The target is phosphotransferase system component IIB from Halobacteria.

Target sequence: MTTKNILVVCGTSVATSTVVKEALKEKLPERGLDIGTIAKAKATEAPGKVSSGNFDLIVTTTQLNQDKFDIPVIHTTAFMTGIGQDEVLDDIAAALED

Starting antibody Fv, numbered sequentially along each chain: VH: QVQLQESGPGLVKPSETLSLTCTVSGFSVNGRHLHWVRQAPGKGLEWLGVIHFEGRTKYNTPFTSRLTISVDTSKNQFSLKLSSVTAADTAVYYCAKSNKLAFDHWGQGTLVTVSS VL: EIVLTQSPDFQSVTPKEKVTITCRASQSVGNFLHWYQQKPDQSPKLLIKHIWYLESGIPSRFSGSGSGTDFTLTINSLEAEDAATYYCQQHQNGRWTFGQGTKLEIK

Backbone model:
């Protein structure tokens, strides 16, 4: 089981990315993942963070130009709406499994 | 060596339950994403459902009332039951493993014919 | 529900030609778009995962491209052994779906 690093991307709201980060930190270990770094970025910062970091997955609440990224990208609003969180967490776990 | 192999009856009568088992070797079924996919003769691939850690399941919408997927960790197997079958359920049934959301290993497939 | 529509359904092709198969998603699928090859009476085989990445052992004549809703599988210099049916597959919201398939035959 390898440690997984996640980049959370949101538009301009720091509060939004913090909510997503906290949910991931709490819920993904319950799904059998070993979570290391969960970093936050604005969309404009994301390409630089991915290229200089060791991230396994992007979770984004805003649209991203996928051509800029060579790792998986999950776009979701479930953490903001409270609807479908478990399904998204299962999707994230499936994307990160060894 | 990762291997998946389907087993079960090749002929099932209408209205009865189709029951298949996938025997897995080369990895433990515990905590893995394990799927059933079928293919009607001359048709495309159809995802049926998945079972993953702690027995959590998700079924394709048309099958939610008829499909049960289960895992037996002591035998390293997972199973499919599809109730109330009709001729439309005649297909080759595959078990498969996903990794990072792609199906990287497949069983050889088993044909199940629904006929009176 | 996300629908994947492949084009064409069927194509008769000549060896050494460049062949392009498309997959269009009804909604954006991120980069969770994968391609499979299925020869007659065989199980599907993973060719390309996450739009671009060739699975181990797959010849370099295969490549993938695309983003968002529009994706392409390309076979550069087709070989006779490439006669098969090709499927795209996506995952979103706990559901895996396949395109309807594209059958390639060699002339």
């Amino acid at each position: 089981m390898t440690t997984k690093n996640i980049l959370v991307v949101c538009g301009t709201s720091v509060a939004t990315s913090t909510v997503v980060k906290e949910a991931l930190k709490e819920k993904l270990p319950e799904r059998g993942l070993d979570i290391g770094t969960i970093a936050k970025a604005k969309a404009t910062e994301a390409p630089g963070k991915v290229s200089s970091g060791n991230f396994d997955l992007i979770v984004t609440t805003t649209q991203l130009n996928q051509d800029k990224f060579d790792i998986p990208v999950i776009h979701t609003t479930a953490f903001m709406t409270g609807i479908g969180q478990d399904e998204v967490l299962d999707d994230i776990a499936a994307a990160l499994e060894d | 060596q990762v291997q998946l192999q389907e087993s079960g009856p090749g002929l099932v009568k209408p209205s009865e339950t189709l029951s298949l088992t996938c025997t897995v070797s080369g990895f433990s079924v515990n905590g893995r994403h394990l799927h059933w996919v079928r293919q009607a003769p001359g048709k495309g691939l159809e995802w049926l459902g998945v079972i993953h850690f702690e027995g959590r399941t998700k079924y394709n919408t048309p099958f939610t009332s008829r499909l049960t997927i289960s895992v037996d960790t002591s035998k390293n197997q997972f199973s499919l039951k599809l109730s109330s079958v009709t001729a439309a359920d005649t297909a080759v049934y595959y078990c498969a493993k996903s990794n990072k959301l792609a199906f990287d290993h497949w069983g050889q497939g088993t044909l199940v014919t629904v006929s009176s | 529900e996300i629908v994947l529509t492949q084009s064409p359904d069927f194509q008769s092709v000549t060896p050494k030609e460049k062949v392009t198969i498309t997959c269009r998603a009804s909604q954006s699928v991120g980069n969770f778009l994968h391609w499979y090859q299925q020869k007659p009476d065989q199980s599907p085989k993973l060719l390309i995962k996450h739009i671009w990445y060739l699975e181990s052992g797959i010849p370099s004549r295969f490549s993938g491209s695309g983003s968002g809703t529009d994706f392409t599988l390309t076979i550069n210099s087709l070989e006779a052994e490439d006669a098969a049916t090709y499927y795209c597959q996506q995952h979103q919201n706990g559901r895996w779906t396949f395109g309807q398939g594209t059958k390639l035959e060699i002339k």

All structures and outcomes described here are computed predictions, with no laboratory measurement behind them.

## Mutant 1: heavy F53R and N99E

Carrying heavy F53R and N99E, the binder forms a weaker predicted interaction with the target than the starting sequence, which remains the working design. Before substitution, heavy Phe53 in CDR-H2 rests against target Glu30 and Arg31, and heavy Asn99 in CDR-H3 grazes target Glu97 and Asp98. The mutant cannot be placed reliably. Each new side chain could meet a like charge, but their effects cannot be separated.

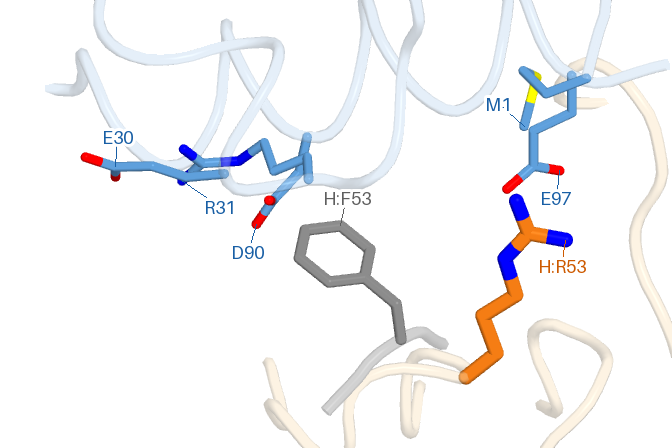
Heavy F53R, with the old side chain in gray, the new one in orange, and target residues including Glu30, Arg31 and Asp90 in blue. Throughout, dashed lines are the polar contacts of just the one model drawn; the text follows the consensus of the predictions, so the two can differ.

## Mutant 2: heavy R56Y and K100E

Built from the working design, the heavy R56Y and K100E mutant is predicted to be much the weaker binder. Heavy Arg56 originally forms a salt bridge with target Asp90 while lying near target Arg31. Heavy Lys100 touches target Ala95 and makes backbone hydrogen bonds with target Ala94 and Glu97. The new contacts are uncertain, although a glutamate plausibly suits the target's acidic C-terminus poorly.

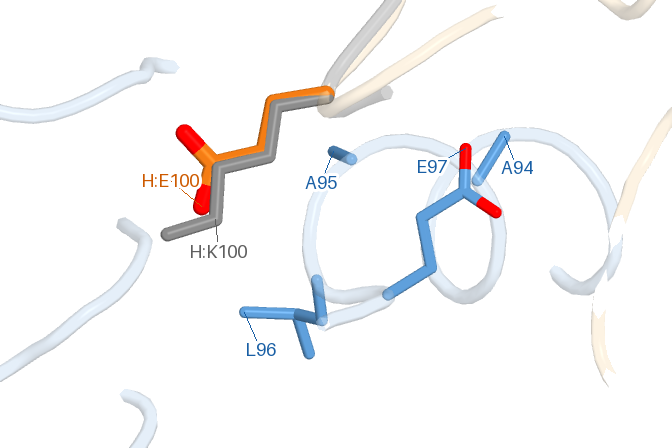
Heavy K100E, laid onto the earlier design's pose, beside target Ala94, Ala95, Leu96 and Glu97.

## Mutant 3: heavy F53Y

Heavy F53Y brings no predicted gain or loss and is not retained. The tyrosine keeps the ring's contact with target Arg31 and adds a hydrogen bond to it. Packing against target Glu30 disappears, as does the bond from heavy Arg32 to the backbone of target Asp98, so the changes may offset one another.

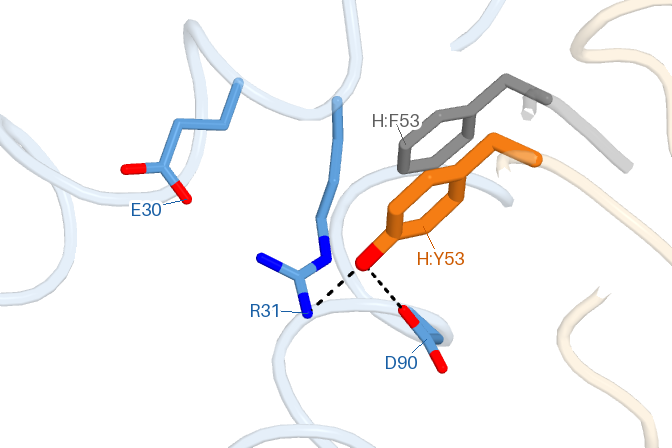
Heavy F53Y with target Glu30, Arg31 and Asp90.

## Mutant 4: heavy H33K and light N93R

With heavy H33K and light N93R, the modelled interaction is weaker than that of the working design. Heavy His33 in CDR-H1 lies against target Ala94 and hydrogen-bonds to target Glu97, while light Asn93 in CDR-L3 bonds through its backbone to target Asp91. No dependable geometry emerges for the mutant. The result suggests that positive charge alone is not enough to suit this acidic helix.

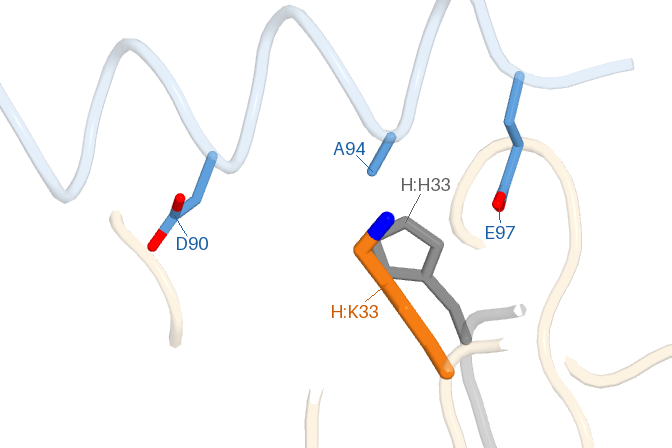
Heavy H33K with target Asp90, Ala94 and Glu97.

## Mutant 5: heavy S98Y and light N93S

The heavy S98Y and light N93S mutant is computed to be a far weaker binder than the working design. Heavy Ser98 in CDR-H3 only brushes target Glu97, and the backbone bond from light Asn93 to target Asp91 could in principle survive a change to serine. A bulky tyrosine may fit the heavy loop badly, but the mutant's pose is unresolved and either substitution could be responsible.

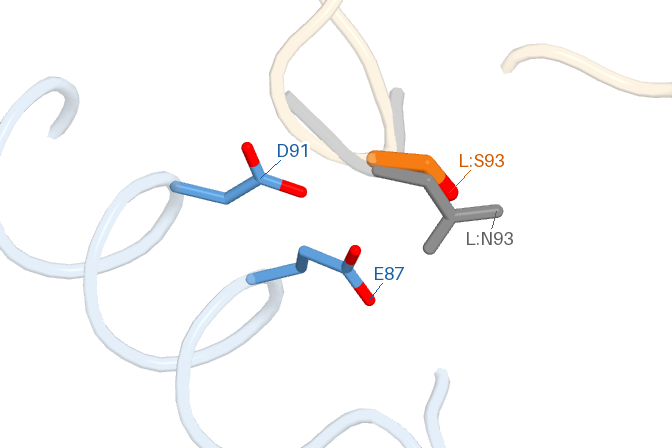
Light N93S with target Glu87 and Asp91.

## Mutant 6: heavy F53Y and S98Y

The heavy F53Y and S98Y mutant is dropped, as its predicted binding is far worse. Without a trustworthy pose, the fate of the original contacts with target Glu30, Arg31 and Glu97 is unknown. However, F53Y alone is neutral, and S98Y also accompanies the large loss in mutant 5. Heavy Tyr98 is therefore the likely cause, perhaps because the position has little room for a ring.

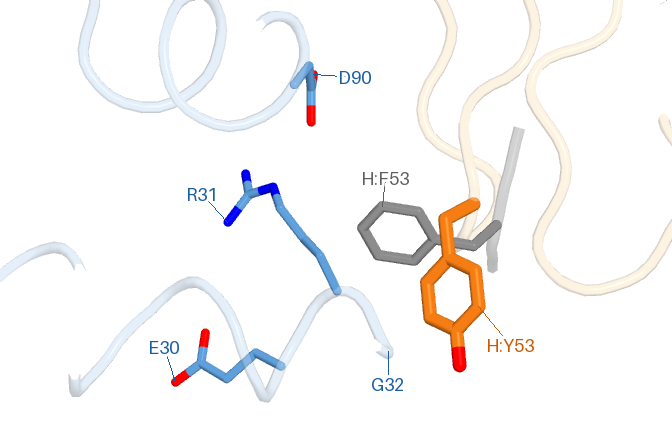
Heavy F53Y with target Glu30, Arg31, Gly32 and Asp90.

## Mutant 7: heavy R56Y and light S28H

Carrying heavy R56Y and light S28H, the binder is expected to engage the target more weakly than the working design does. Tyrosine cannot reproduce the salt bridge from heavy Arg56 to target Asp90, and light Ser28 in CDR-L1 has no consistent contact to lose. The mutant's placement is uncertain, leaving open whether the lost charge or either added ring matters.

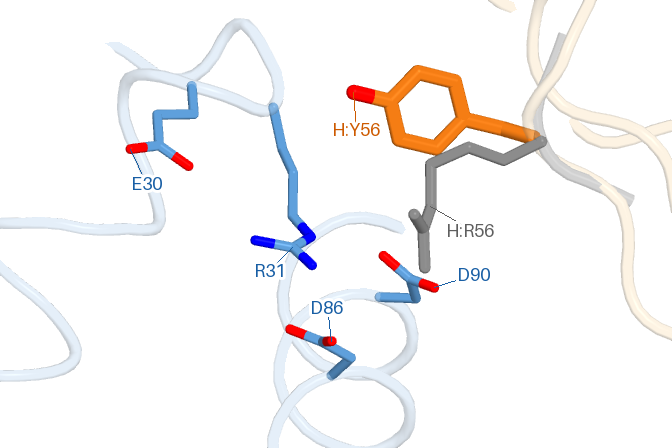
Heavy R56Y with target Glu30, Arg31, Asp86 and Asp90.

## Mutant 8: light G30S

The light G30S mutant is predicted to be neither stronger nor weaker, so the working design stands. Light Gly30 in CDR-L1 skims target Gln66, and serine extends this marginal contact to target Val73. The small side chain appears to fit without forming a firm interaction.

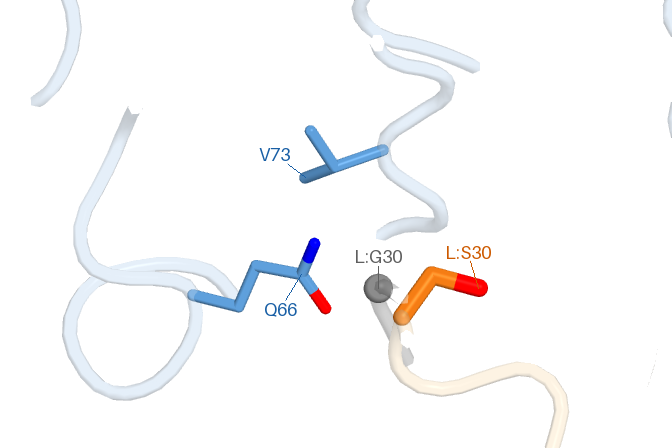
Light G30S with target Gln66 and Val73.

## Mutant 9: heavy H33K and S98N

The heavy H33K and S98N mutant is discarded, with far worse computed binding. It replaces the histidine ring that meets target Ala94 and Glu97 and enlarges the serine beside that same glutamate. The resulting contacts cannot be assigned. Both mutants containing heavy Lys33 fare poorly, which casts suspicion on a flexible, charged side chain there, though neither isolates it.

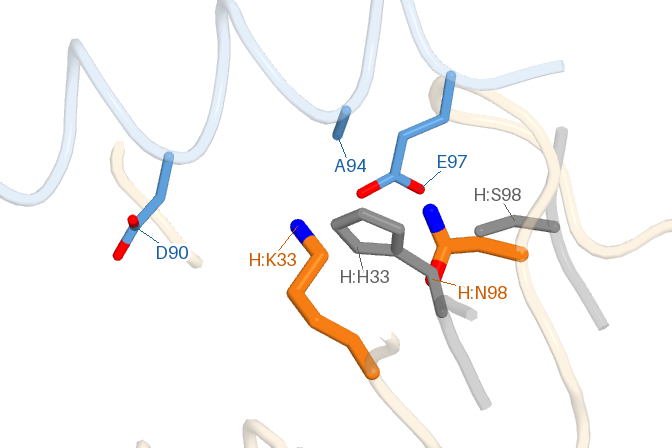
Heavy H33K and S98N with target Asp90, Ala94 and Glu97.

## Mutant 10: heavy S98T and light G30S

With heavy S98T and light G30S, the predicted interaction is far stronger, and this mutant becomes the working design. Direct contacts change little: heavy Thr98 grazes target Asp98 as well as Glu97, and light Ser30 grazes target Val73 as well as Gln66.

The larger changes occur elsewhere. Target Glu97 gains a salt bridge with heavy Arg32 and a hydrogen bond from the backbone of heavy His33, and heavy Lys97 bonds to the backbone of target Asp98. Meanwhile, hydrogen bonds are lost from the heavy Lys100 backbone to target Glu97, and from light His91 and Asn93 to target Asp91.

Because G30S alone is neutral, the gain points to heavy Thr98, alone or together with light Ser30. Its small, β-branched side chain may settle CDR-H3 so that neighboring residues can grip the target's C-terminus.

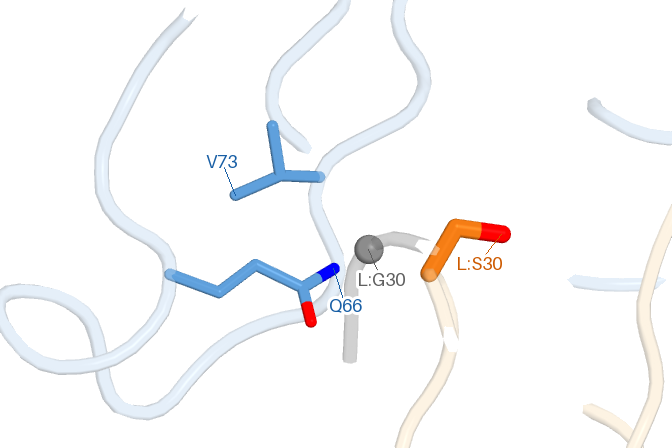
Light G30S beside target Gln66 and Val73.

## Mutant 11: light H91F

Built from the new working design, the light H91F mutant is the stronger predicted binder and is carried forward. Both rings pack against target Asp91, to which the histidine no longer hydrogen-bonds. Light Ser30 gains a hydrogen bond to target Gln66, while heavy Lys100 loses contact with target Leu96. Phenylalanine may fill the space better than a polar ring, although the contacts do not clearly explain the gain.

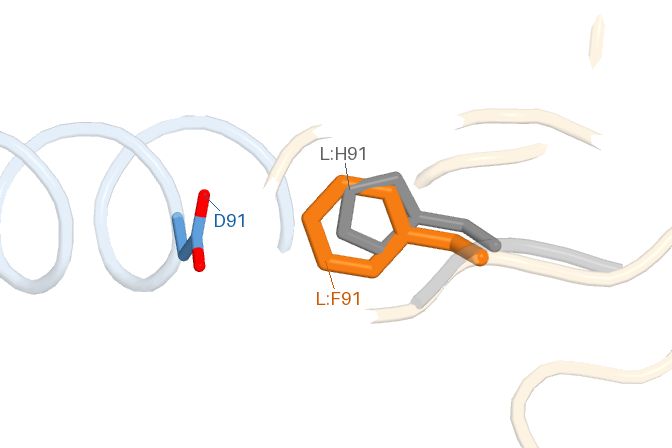
Light H91F with target Asp91.

## Mutant 12: heavy H33F and light F32N

The heavy H33F and light F32N mutant is kept as the working design, since it is predicted to bind better. Heavy Phe33 gives up the histidine's side-chain hydrogen bond to target Glu97 but keeps the backbone one, and its packing spreads from target Ala94 and Glu97 to include Ala93. Light Asn32 exchanges packing on target Pro72 and Ile74 for a hydrogen bond to the backbone of target Val73.

Nearby, light Asn31 gains a bond to the backbone of target Phe69, and light Ser30 settles against target Val73 while releasing target Gln66. Heavy Lys100 meets target Pro72 and escapes the like charge of target Lys4, and light Trp52 leaves target Asp70. An amide suits exposed strand backbone and a phenyl ring suits helical alanines, but this mutant alone cannot apportion the credit.

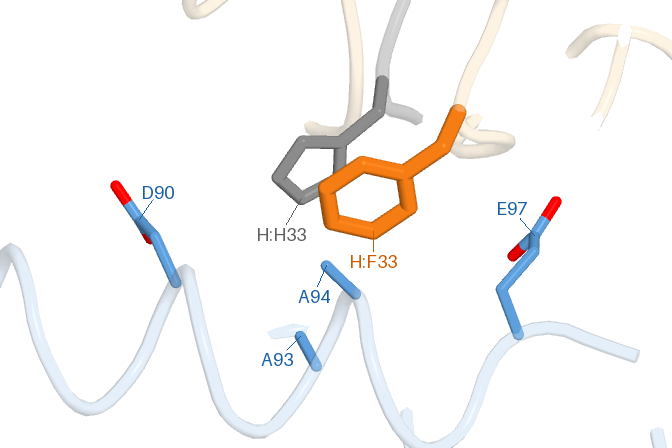
Heavy H33F with target Asp90, Ala93, Ala94 and Glu97.

## Mutant 13: heavy N99Q and light S30T

Carrying heavy N99Q and light S30T, the binder matches the working design in predicted strength, and neither substitution is adopted. Heavy Gln99 lies against target Asp98 just as asparagine does. Light Thr30 keeps the serine's contact with target Val73 and adds a hydrogen bond to its backbone, while light Asn32 gains contact with target Pro72. These conservative changes seem tolerated, with no evident benefit from the extra contacts.

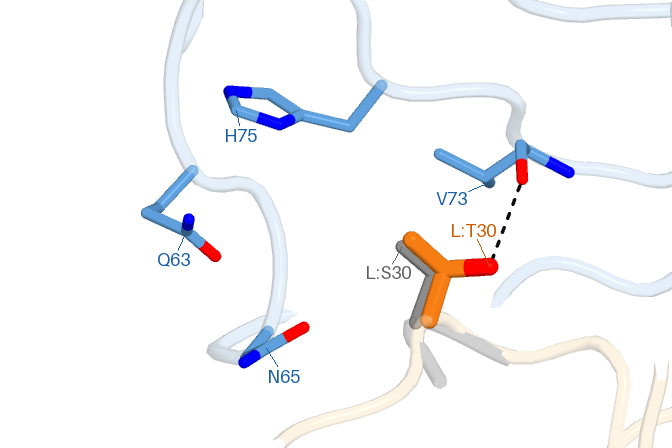
Light S30T with target Gln63, Asn65, Val73 and His75.

## Mutant 14: heavy R56G and light S28I

The heavy R56G and light S28I mutant is modelled as neither stronger nor weaker and is set aside. Glycine removes both the salt bridge to target Asp90 and the repulsion from target Arg31, effects that may cancel. Heavy Phe53 replaces heavy His52 against target Asp90.

Light Ile28, like the serine it replaces, only skims target Gln63 and Asn65. Light Ser30 gains a bond to the backbone of target Val73, and light Asn32 touches target Pro72. In this background, the salt bridge appears dispensable.

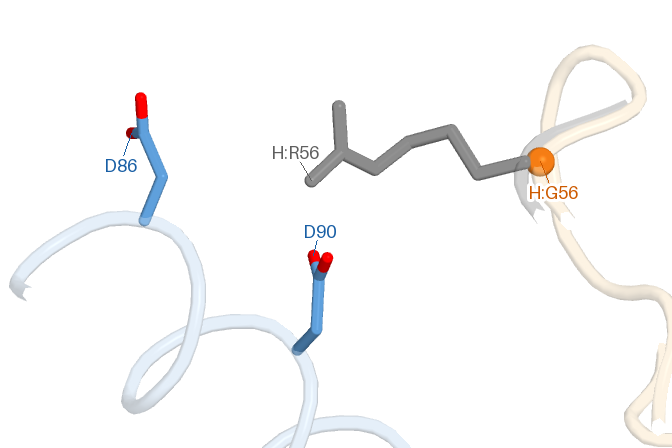
Heavy R56G with target Asp86 and Asp90.

## Mutant 15: heavy K100R

Heavy K100R gives no gain and no loss in computed binding, so lysine stays. Either residue forms a salt bridge with target Asp56, rests on target Pro72 and shares a backbone-to-backbone hydrogen bond with target Glu97. Taken with the large loss in the mutant containing K100E, this is consistent with a preference for a long, positive side chain.

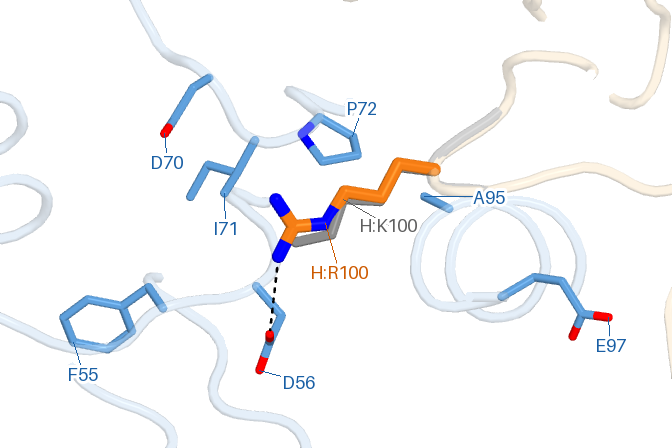
Heavy K100R with target residues including Asp56, Pro72 and Glu97.

## Mutant 16: heavy F33W and light W52Y

With heavy F33W and light W52Y, the predicted interaction is level with that of the working design, which is unchanged. Heavy Trp33 preserves the phenylalanine's contacts and reaches target Asp90, but heavy His52 loses its own contact there. Light Tyr52 in CDR-L2 lies against target Lys68 as tryptophan does. Both positions appear to accept an alternative aromatic ring.

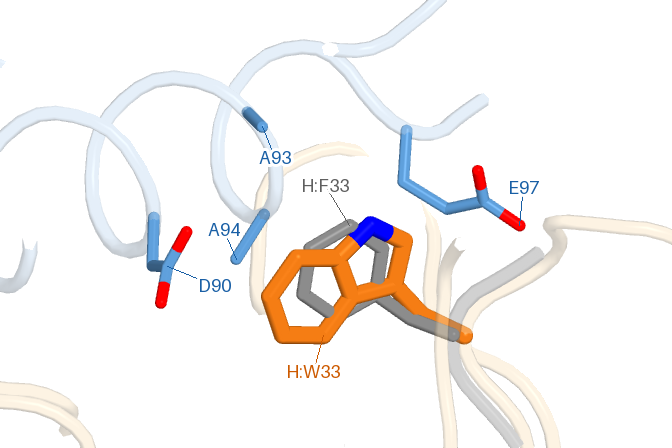
Heavy F33W with target Asp90, Ala93, Ala94 and Glu97.

## Mutant 17: heavy K97R

The heavy K97R mutant is expected to bind about as well as the working design and is not carried forward. Lysine hydrogen-bonds to the backbone of target Asp98, whereas arginine makes only glancing contact. That bond therefore seems unnecessary, at least while the positive charge is preserved.

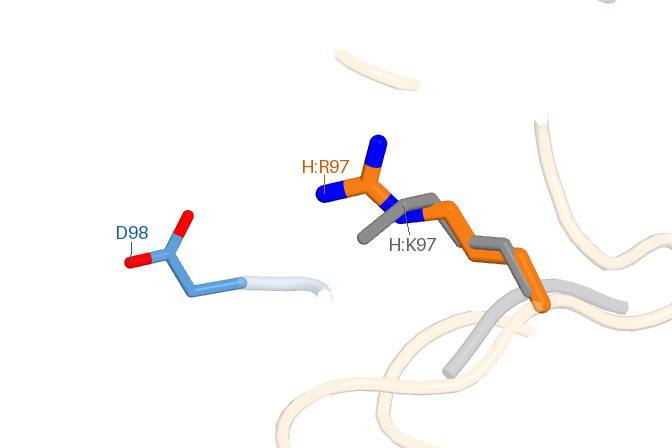
Heavy K97R with target Asp98.

## Mutant 18: heavy F33H

Heavy F33H yields no appreciable change in predicted binding, and phenylalanine remains. Histidine recovers its side-chain hydrogen bond to target Glu97 and loses contact with target Ala93. Heavy Lys100 gains a salt bridge with target Asp98 but again approaches target Lys4, and heavy His52 leaves target Asp90. Because this reversion costs little, light F32N is probably the main source of the gain in mutant 12.

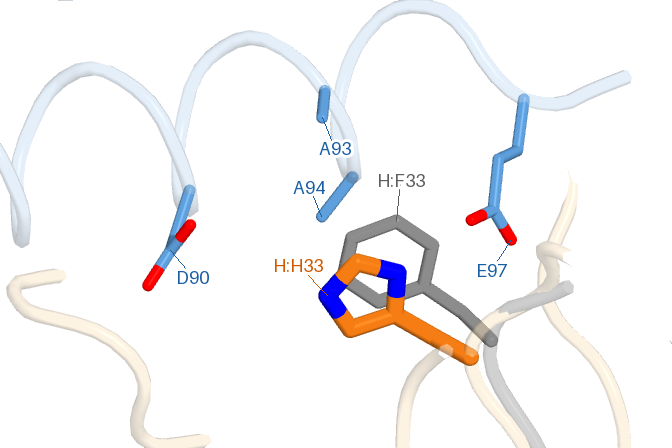
Heavy F33H with target Asp90, Ala93, Ala94 and Glu97.

## Final design and target preferences

The best design overall is mutant 12, which carries heavy H33F and S98T with light G30S, F32N and H91F. Its interface is modelled with confidence, and its predicted binding is far better than that of the starting design.

Final sequence: VH: QVQLQESGPGLVKPSETLSLTCTVSGFSVNGRFLHWVRQAPGKGLEWLGVIHFEGRTKYNTPFTSRLTISVDTSKNQFSLKLSSVTAADTAVYYCAKTNKLAFDHWGQGTLVTVSS VL: EIVLTQSPDFQSVTPKEKVTITCRASQSVSNNLHWYQQKPDQSPKLLIKHIWYLESGIPSRFSGSGSGTDFTLTINSLEAEDAATYYCQQFQNGRWTFGQGTKLEIK

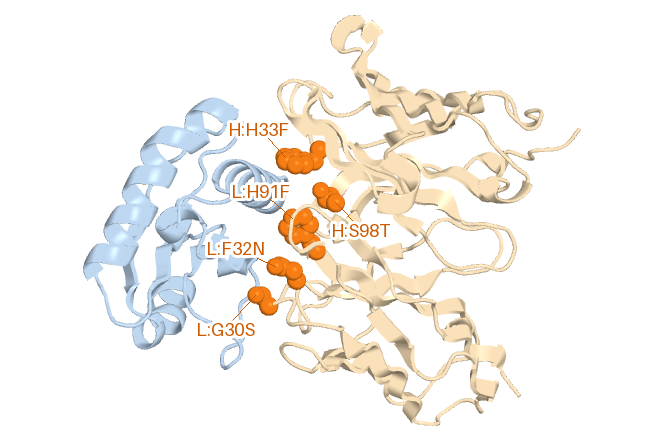
The final complex, with the target in pale blue, the binder in pale orange and side chains that differ from the start as orange spheres.

The predictions favor a binder that holds both the target's acidic C-terminal region and the segment from target Phe69 to Ile74. On the heavy chain, positive side chains pair with target acids: Arg32 with target Glu97, and lysine or arginine at position 100 with target Asp56. Heavy position 33 suits a ring over target Ala94, whether histidine, phenylalanine or tryptophan, with heavy Leu101 and light Trp96 covering the same patch. Threonine is favored at heavy position 98, despite making little direct contact.

On the light chain, the predictions favor phenylalanine at position 91, against target Ile74 and Asp91, and compact polar residues in CDR-L1. Light Asn31 and Asn32 hydrogen-bond to the target backbone around Val73, and serine or threonine fits at light position 30.

The clearest feature to avoid is a bulky residue such as tyrosine at heavy position 98. Heavy Lys33, Tyr56 and Glu100, and heavy Arg53 combined with Glu99, are also suspect, although each is tested only alongside another substitution. An added hydrogen bond does not by itself improve predicted binding, which appears to depend more on how the loops fit the target as a whole.